# A nanobody against glutathione S-transferase GST-6.0

A phenylalanine near the end of a helix is the landmark of this site on GST-6.0, a glutathione S-transferase from Pseudomonadota. It offers the starting nanobody both a ring to lean on and a backbone to hydrogen-bond with. All structures and binding outcomes here are computed, and none has been measured.

Target sequence: MKLFYKPGACSMAAHILLNEAGAPYLLEKVDTEQGTTETGVSYLTTNPRGYVPALRLDDGAVLTENVAILHWIGEQFPELAPEFNEQPLLRFRQLELLSFLSSELHKAFSPYFSGKTFAEAEQAVIRSRLDAKLGQFNDLLAQGQSYLIADAFSVADAYAFVILNWTNFIGVPLDAWPETKAYVARIAARPSTRKTLQEEGLAA

Starting nanobody: QVQLVESGGGLVQPGGRLRLSCAASGFAFSFNGMQWYRQSPGTERELVAAIAAFGGRTDYGDSVKGRFTISRDNAKTTVYLEMNSLKPEDTATYYCSALDNNDRYWGRGTQVTVSS

In silico complex, binder last:
């Protein structure tokens, strides 16, 4: 398998999971603005929409869209979430969480990465929406859970970590959401996450 | 260790200019937002300016908008604060700051004094 990625982008979730699984894989960095890969090839031949991630499978098929890629990895490496064999509803709880992460939490960060300048009143609305989504995420951890599903690390946690790490990119502190802050630190300390951060150049 | 070292403070007349620099090390600078804060004796630290990673989005405190400009140079791992039209109210210790792994780090600060 080959993962097409951009350092720090949502593609990092698949990178974390491949390291968690101990899977053999190759990495290829994408310059999404130029539409090229680090080997000089046009990325649009791999993904016509130009987004990361894309996952090239061993048979040559290419998966796109982060939620689909993450679900695929979870299905190929069931040892990542052995609890799902005993409780089939958990894979649908995973889809529920991946949908929230993709459509709501991730989207709340999008204005910060658009390159667009916003008026002061718009900036306040953008921040208020982000704060609300961070609060909704924090509520998922309100019972003292260490992880989102069955209190064990799984696919949704990798994606959540990557999104929440963007608070460091934009300078938004997590002190108002202490359960979320502890959660991010817990996932950051995992060997697979540390390896991924180093491989993407986000660790010193 | 994350290290933030400010420089460029000093004494300047009202209406004057200063440029502050903050040399950063010990973290992946180009992936972190950078901020300037300031503090006068007896007050809480207040945000002066912020610059995001990626795309360079900037935010400013109301009292400095239009007078101060934050910028960054990722190759030199340095963030700057260009301060124009300085007022006595701008007198403070200025601190460089960053979030890394969701913990906030501070520089030692540099003094800016605006006085005739």
């Amino acid at each position: 398998m080959k993962l097409f990625y951009k350092p720090g982008a949502c593609s990092m979730a698949a990178h974390i999971l491949l390291n968690e699984a101990g899977a053999p894989y190759l990495l290829e960095k994408v310059d999404t603005e130029q539409g090229t890969t680090e080997t000089g090839v046009s990325y649009l031949t791999t993904n016509p929409r130009g987004y990361v991630p894309a996952l090239r499978l061993d048979d040559g098929a290419v998966l796109t869209e982060n939620v689909a890629i993450l679900h695929w990895i979870g299905e190929q490496f069931p040892e990542l979430a052995p609890e799902f064999n005993e409780q089939p509803l958990l894979r649908f709880r995973q889809l529920e969480l991946l949908s929230f992460l993709s459509s709501e939490l991730h989207k709340a960060f999008s204005p910060y990465f658009s390159g667009k300048t916003f008026a002061e009143a718009e900036q306040a609305v953008i921040r208020s929406r982000l704060d609300a989504k961070l609060g909704q995420f924090n509520d998922l951890l309100a019972q003292g859970q260490s992880y989102l599903i069955a209190d064990a690390f799984s696919v949704a946690d990798a994606y959540a970590f990557v999104i929440l790490n963007w608070t460091n990119f934009i300078g938004v502190p997590l002190d108002a959401w202490p359960e979320t802050k502890a959660y991010v630190a817990r996932i950051a300390a995992r060997p697979s996450t540390r390896k991924t951060l180093q491989e993407e150049g986000l660790a010193a | 260790q994350v290290q933030l070292v400010e420089s460029g403070g000093g004494l300047v007349q009202p209406g004057g200019r200063l440029r502050l620099s903050c040399a950063a090390s010990g973290f992946a600078f180009s992936f972190n937002g950078m901020q300037w804060y300031r503090q006068s004796p007896g007050t809480e630290r207040e945000l002066v300016a912020a610059i995001a990673a990626f795309g360079g989005r900037t935010d400013y405190g109301d009292s400095v908008k239009g007078r101060f400009t934050i910028s960054r140079d990722n190759a030199k791992t340095t963030v700057y604060l260009e301060m124009n039209s300085l007022k006595p109210e701008d007198t403070a210790t200025y601190y460089c700051s960053a979030l890394d792994n969701n913990d906030r780090y501070w520089g030692r600060g540099t003094q800016v004094t605006v006085s005739s």

Numbering runs sequentially along each chain, without an antibody scheme. The landmark is target F169, where the nanobody's CDR1 and CDR2 loops meet, while CDR3 lies along target T167 to L174. Each mutant is made from the incumbent, the best nanobody so far.

## The CDR loops and the rim of the site

What follows from N to D at position 32 together with N to Q at position 101? In CDR1, N32 grazes target N168 and F169, and in CDR3, N101 grazes target N168.

The pair is predicted to destabilize the complex greatly, leaving no reliable binding pose, and is dropped. A new charge beside the target's F169 may be costly, but the mutations are not separated here.

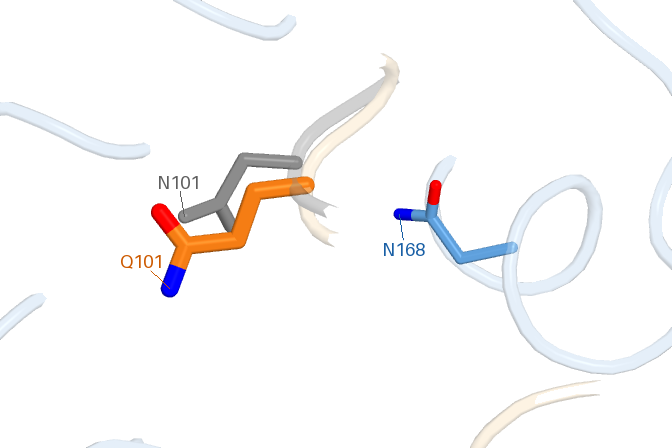
N to Q at position 101 is shown near target N168, with the old side chain gray, the new one orange and the target blue. These views use one predicted model apiece and draw its polar contacts as dashes; the text goes by what most predictions agree on, which may be fewer bonds.

How does the complex respond to G to E at position 26, where the CDR1 glycine just reaches target A204?

This mutation is predicted to destabilize it, so the incumbent stays. The glutamate makes the same faint contact, which leaves the loss unexplained. Possibly the loop needs a backbone shape that glycine adopts most easily.

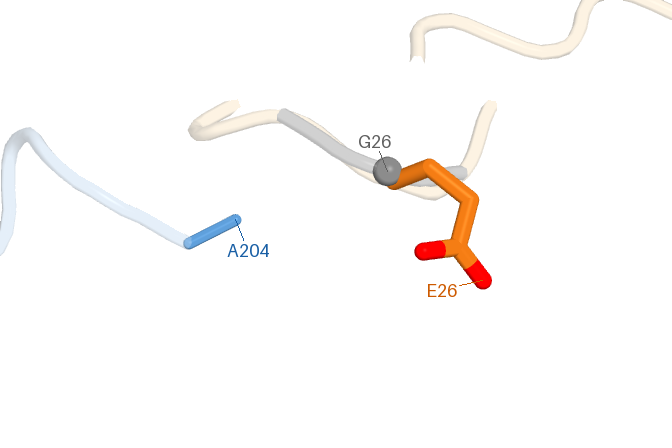
G to E at position 26 is shown with target A204.

What about D to E at position 59, a CDR2 residue that lightly brushes target Q123?

Predicted stability is essentially unchanged, and the mutation is not kept. E59 brushes the same residue with the same charge, so its extra length probably matters little at this edge.

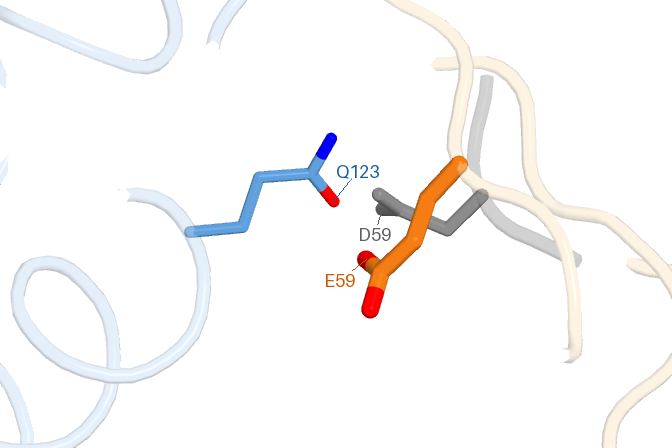
D to E at position 59 is shown with target Q123.

In CDR3, N102 hydrogen-bonds to target T167 and N168, also bonds to N168 through its backbone, and rests against target L174. What does N to D at position 102 do?

It is predicted to destabilize the complex severely and is discarded. The nanobody can no longer be placed with confidence. Aspartate has nearly the shape of asparagine, so the likely trouble is chemical: it lacks the amide's hydrogen-bond donor and brings a charge against a nonpolar side chain.

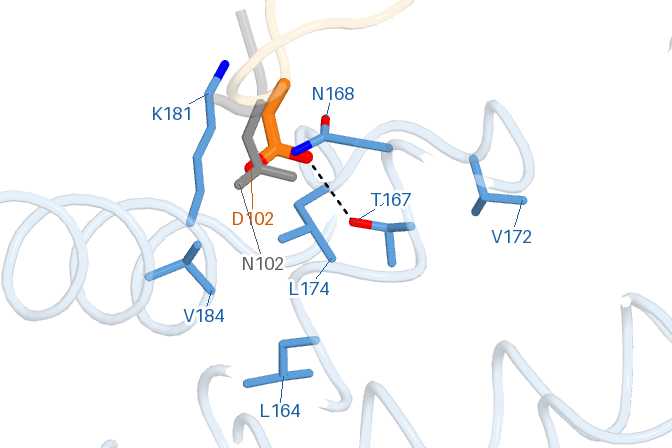
N to D at position 102 is shown among target T167, N168, L174 and K181.

What happens when N to Q at position 101 is paired with R to K at position 104? Both CDR3 residues are peripheral, with N101 skimming target N168 and R104 skimming target G171 and P173.

The incumbent holds, as the pair is predicted to destabilize the complex. The backbone of Q101 gains a hydrogen bond to target N168, while K104 has no lasting contact. Either mutation could be responsible, and an added hydrogen bond evidently need not mean a net gain.

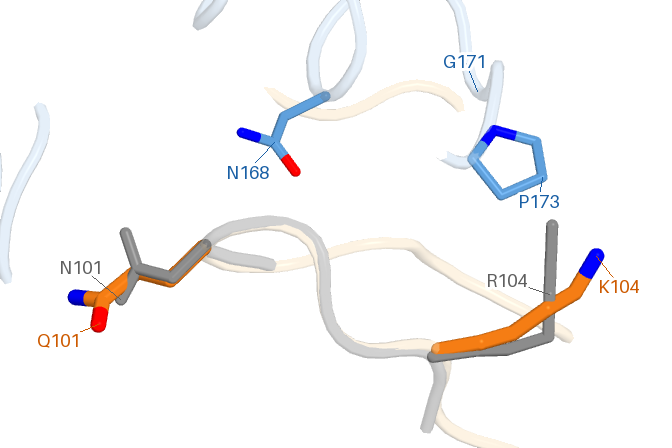
N to Q at position 101 and R to K at position 104 are shown with target N168, G171 and P173.

Binder A28, in CDR1, sits against target L202, and binder N102 engages target T167, N168 and L174. How does A to L at position 28 fare alongside N to Y at position 102?

Strong destabilization is predicted, with no dependable pose, and neither mutation is kept. Losing the amide at 102 is a plausible cause, as with aspartate, though the larger leucine may contribute.

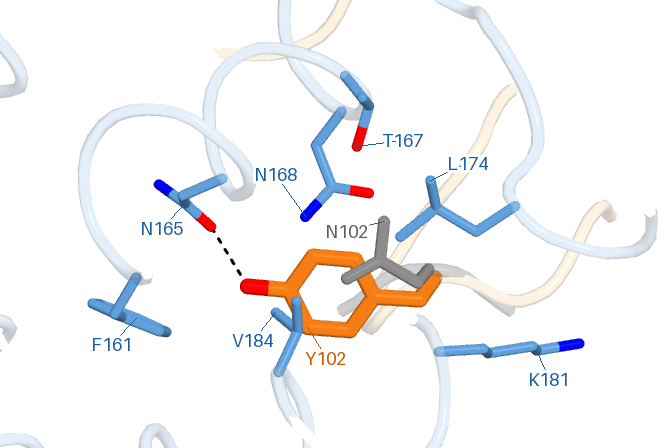
N to Y at position 102 is shown among target T167, N168, L174 and K181.

What comes of G to R at position 26 with R to S at position 104? The glycine has only glancing contact with target A204, as does the original arginine with target G171 and P173.

Together they are predicted to destabilize the complex sharply, and both are dropped. No clear pose emerges. Such light contacts hardly explain this, so altered loop shapes may be involved.

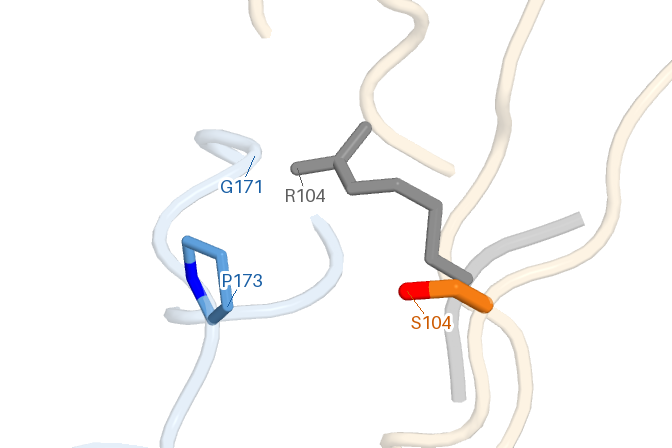
R to S at position 104 is shown with target G171 and P173.

In CDR3, L99 lies across target G171, V172 and P173, while binder G26 grazes target A204. What is the effect of G to S at position 26 plus L to Y at position 99?

This mutant is predicted to destabilize the complex greatly and is set aside, with its placement uncertain. Tyrosine may be too large for the leucine's seat, but losing the glycine could also account for the result.

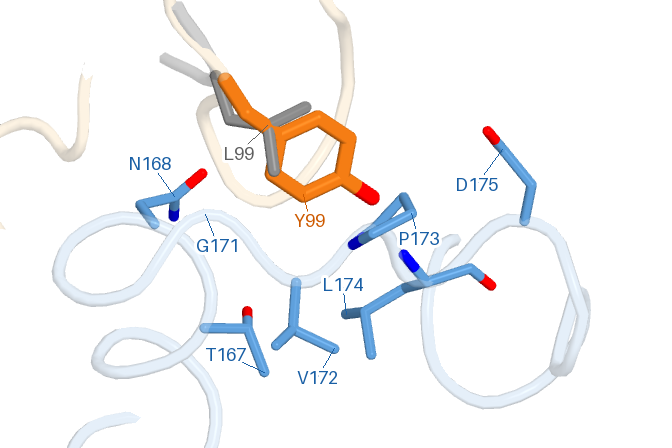
L to Y at position 99 is overlaid on the incumbent's pose, near target G171, V172 and P173.

In CDR1, G33 forms backbone hydrogen bonds with the backbone of target N168 and F169. What if G to N at position 33 accompanies G to Q at position 26, the glycine bordering target A204?

The prediction is heavy destabilization without a trustworthy pose, so the starting design remains the incumbent. Paired backbones may leave too little room for asparagine, although the mutation at 26 prevents a firm attribution.

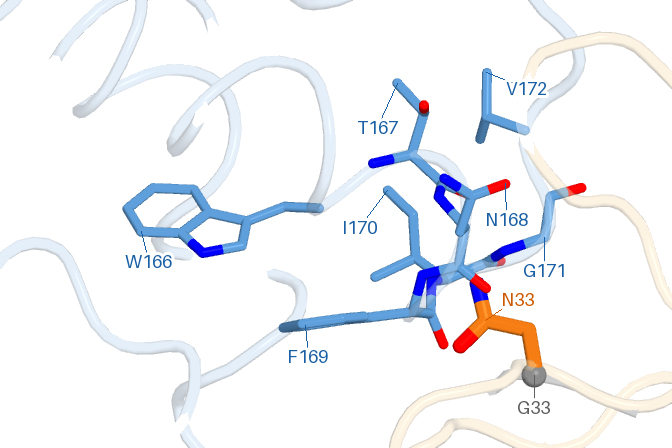
G to N at position 33 is overlaid on the incumbent's pose, near target N168, F169 and I170.

In CDR2, A53 nestles against target F169, and their backbones hydrogen-bond. How does A to F at position 53 turn out?

It is predicted to destabilize the complex strongly and is not kept. F53 retains the backbone bond and touches target F113 and F169, but binder F54 loses its contact with F169. The neighboring rings probably compete for the same surface.

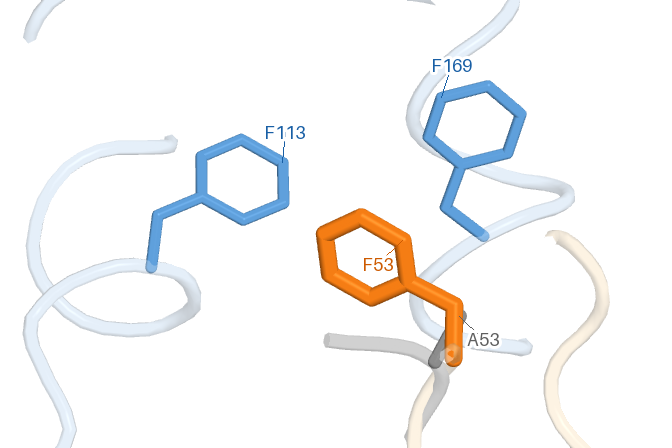
A to F at position 53 is shown with target F113 and F169.

What does R to Y at position 104 do alone, given that the arginine only skims target G171 and P173?

A large destabilization is predicted, and the arginine stays. The tyrosine does settle against target P173, so the contacts do not explain the loss. Arginine may help to shape CDR3 in a way that the replacements do not.

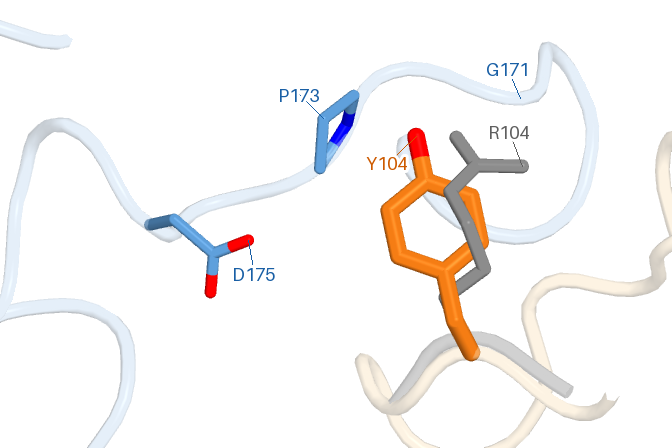
R to Y at position 104 is shown with target G171, P173 and D175.

And G to Y at position 26, where the glycine faintly touches target A204?

This is predicted to destabilize the complex greatly and is rejected. Y26 finds no steady partner, although binder L99 gains contact with target N168. As with glutamate, the cost may lie in the conformation of CDR1.

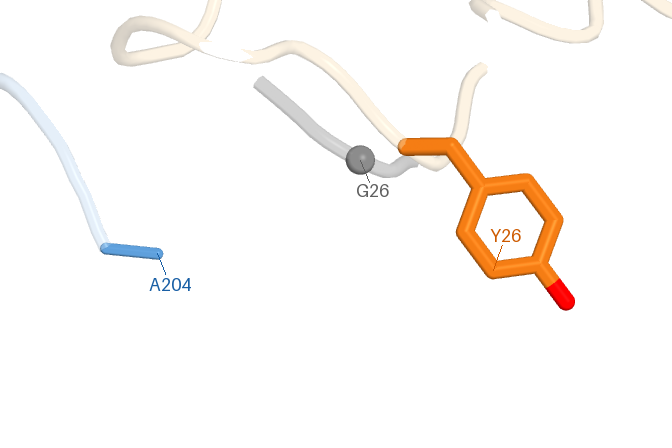
G to Y at position 26 is shown with target A204.

## CDR2 and the surface around target F113

Binder A52 grazes target F169 and I170, and binder F54 leans on target F113 and F169. What results from A to Q at position 52 with F to I at position 54?

The pair is predicted to stabilize the complex, and this mutant becomes the incumbent. Q52 hydrogen-bonds to the backbone of target Y112 and lies against target I170, while I54 keeps both aromatic partners. Binder N32 and L99 now press on target N168, but binder A53 loses its hold on target F169, and binder N102 loses a hydrogen bond to N168. Glutamine's reach, isoleucine's smaller bulk or both may explain the gain.

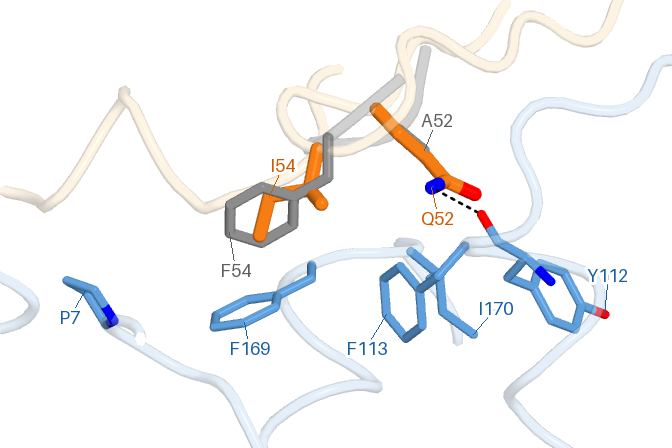
A to Q at position 52 and F to I at position 54 are shown with target Y112, F113, F169 and I170.

Binder G55 has no persistent contact with the target. What does G to V at position 55 bring?

Valine is predicted to stabilize the complex and is carried forward with Q52 and I54. It meets target F113, probably burying more of that ring. Binder A53 recovers its packing and backbone bond with target F169, and binder R57 gains a hydrogen bond to the backbone of target P111. Binder N32 and L99 give up their packing against target N168.

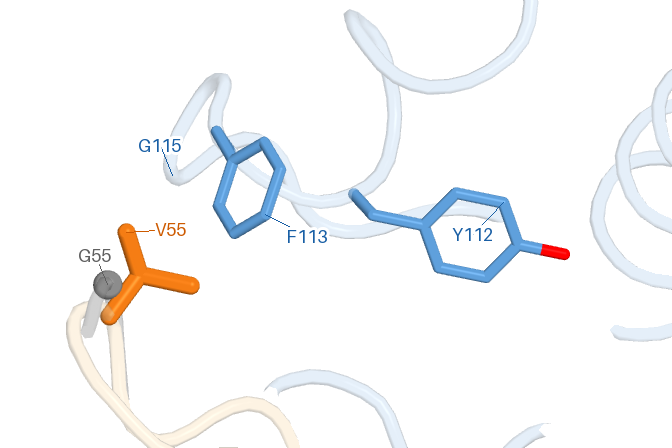
G to V at position 55 is shown with target Y112, F113 and G115.

Binder R57 now hydrogen-bonds to the backbone of target P111 and K116 and rests on target F118. What is the result of R to L at position 57?

The mutation is predicted to destabilize the complex severely, with no convincing pose, and is discarded. Leucine could offer nonpolar contact, but its side chain cannot donate hydrogen bonds to backbone carbonyls, which is probably what this part of the target calls for.

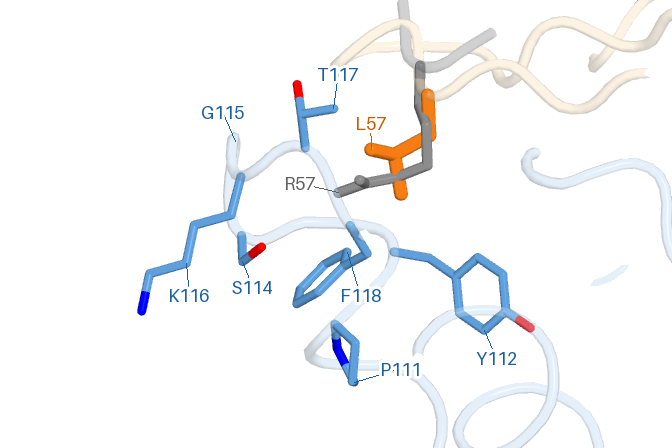
R to L at position 57 is shown with target P111, Y112, K116 and F118.

## CDR1 and the backbone around target N168

Binder G33 still pairs with the backbone of target N168 and F169. How does G to Y at position 33 fare?

It is predicted to destabilize the complex greatly, so the incumbent stands. Y33 keeps the backbone bond to target N168 and covers target I170 and G171, but loses the bond to F169. Binder N102 gains contact with target K181. Meanwhile, binder Q52 loses its bond to target Y112, binder K65 its salt bridge to target E120, and binder L99 its contact with target V172. Such scattered changes suggest that the ring shifts the whole nanobody.

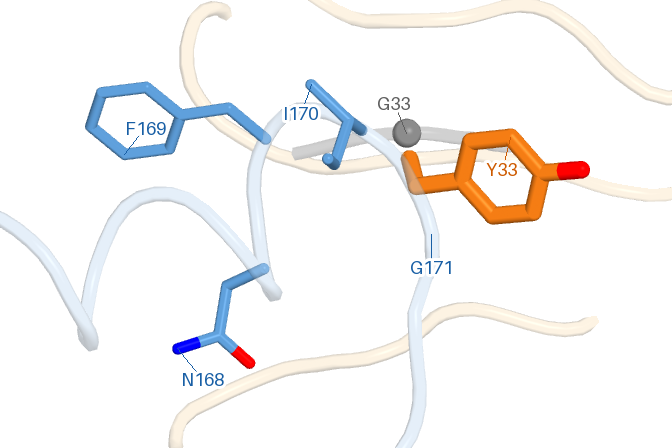
G to Y at position 33 is shown with target N168, F169, I170 and G171.

Starting from the same glycine and its backbone bonds, how does G to A at position 33 fare?

Alanine is predicted to stabilize the complex and joins the incumbent. It keeps the backbone bond to target N168, loses the one to F169, and touches target I170. A methyl group seems to fill a small space that larger side chains would overfill.

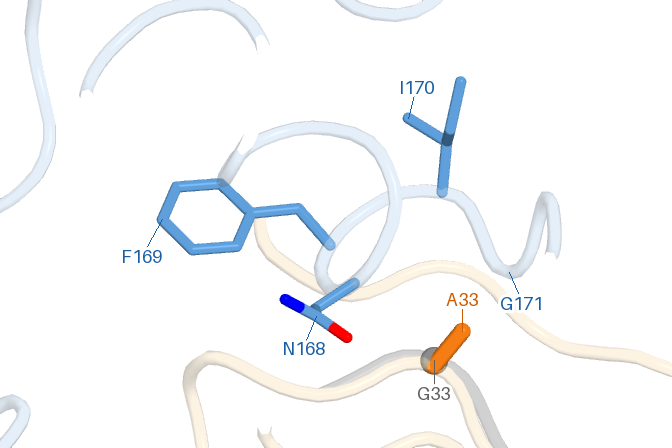
G to A at position 33 is shown with target N168, F169, I170 and G171.

## The whole interface

The best design combines G to A at position 33, A to Q at position 52, F to I at position 54 and G to V at position 55. Its interface is modelled with confidence, and the complex is predicted to be far more stable than the starting one.

Final nanobody: QVQLVESGGGLVQPGGRLRLSCAASGFAFSFNAMQWYRQSPGTERELVAAIQAIVGRTDYGDSVKGRFTISRDNAKTTVYLEMNSLKPEDTATYYCSALDNNDRYWGRGTQVTVSS

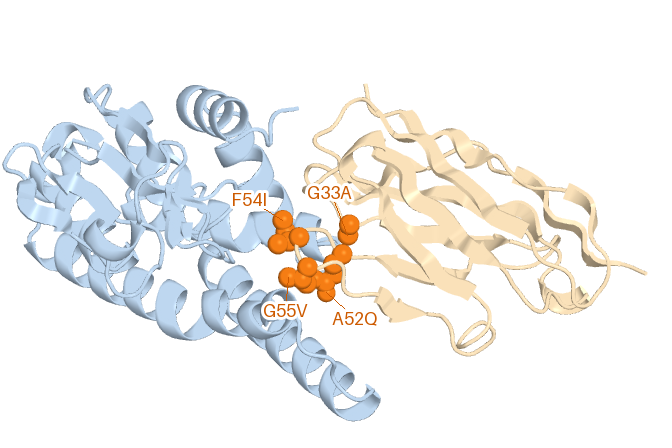
The final complex is shown with the target pale blue, the binder pale orange and the side chains that differ from the start as orange spheres.

The predictions favor a closely fitted nonpolar cover for target F113, F169 and I170, supplied by binder F31, A33, A53, I54 and V55. On the flanks, binder A28 and F31 meet target L202, and binder L99 spans target G171 to P173.

Around that cover they favor hydrogen-bond donors: glutamine at 52 for the backbone of target Y112 (a mutation tested only together with I54), arginine at 57 for the backbone of target P111 and K116, and asparagine at 102 for target T167 and N168. Salt bridges from binder K65 to target E120 and from binder D103 to target K181 are present but untested.

The predictions argue against aromatic bulk at binder positions 33 and 53 and against removing the donors at 57 and 102. They also favor keeping binder G26 and R104, however little those residues touch the target.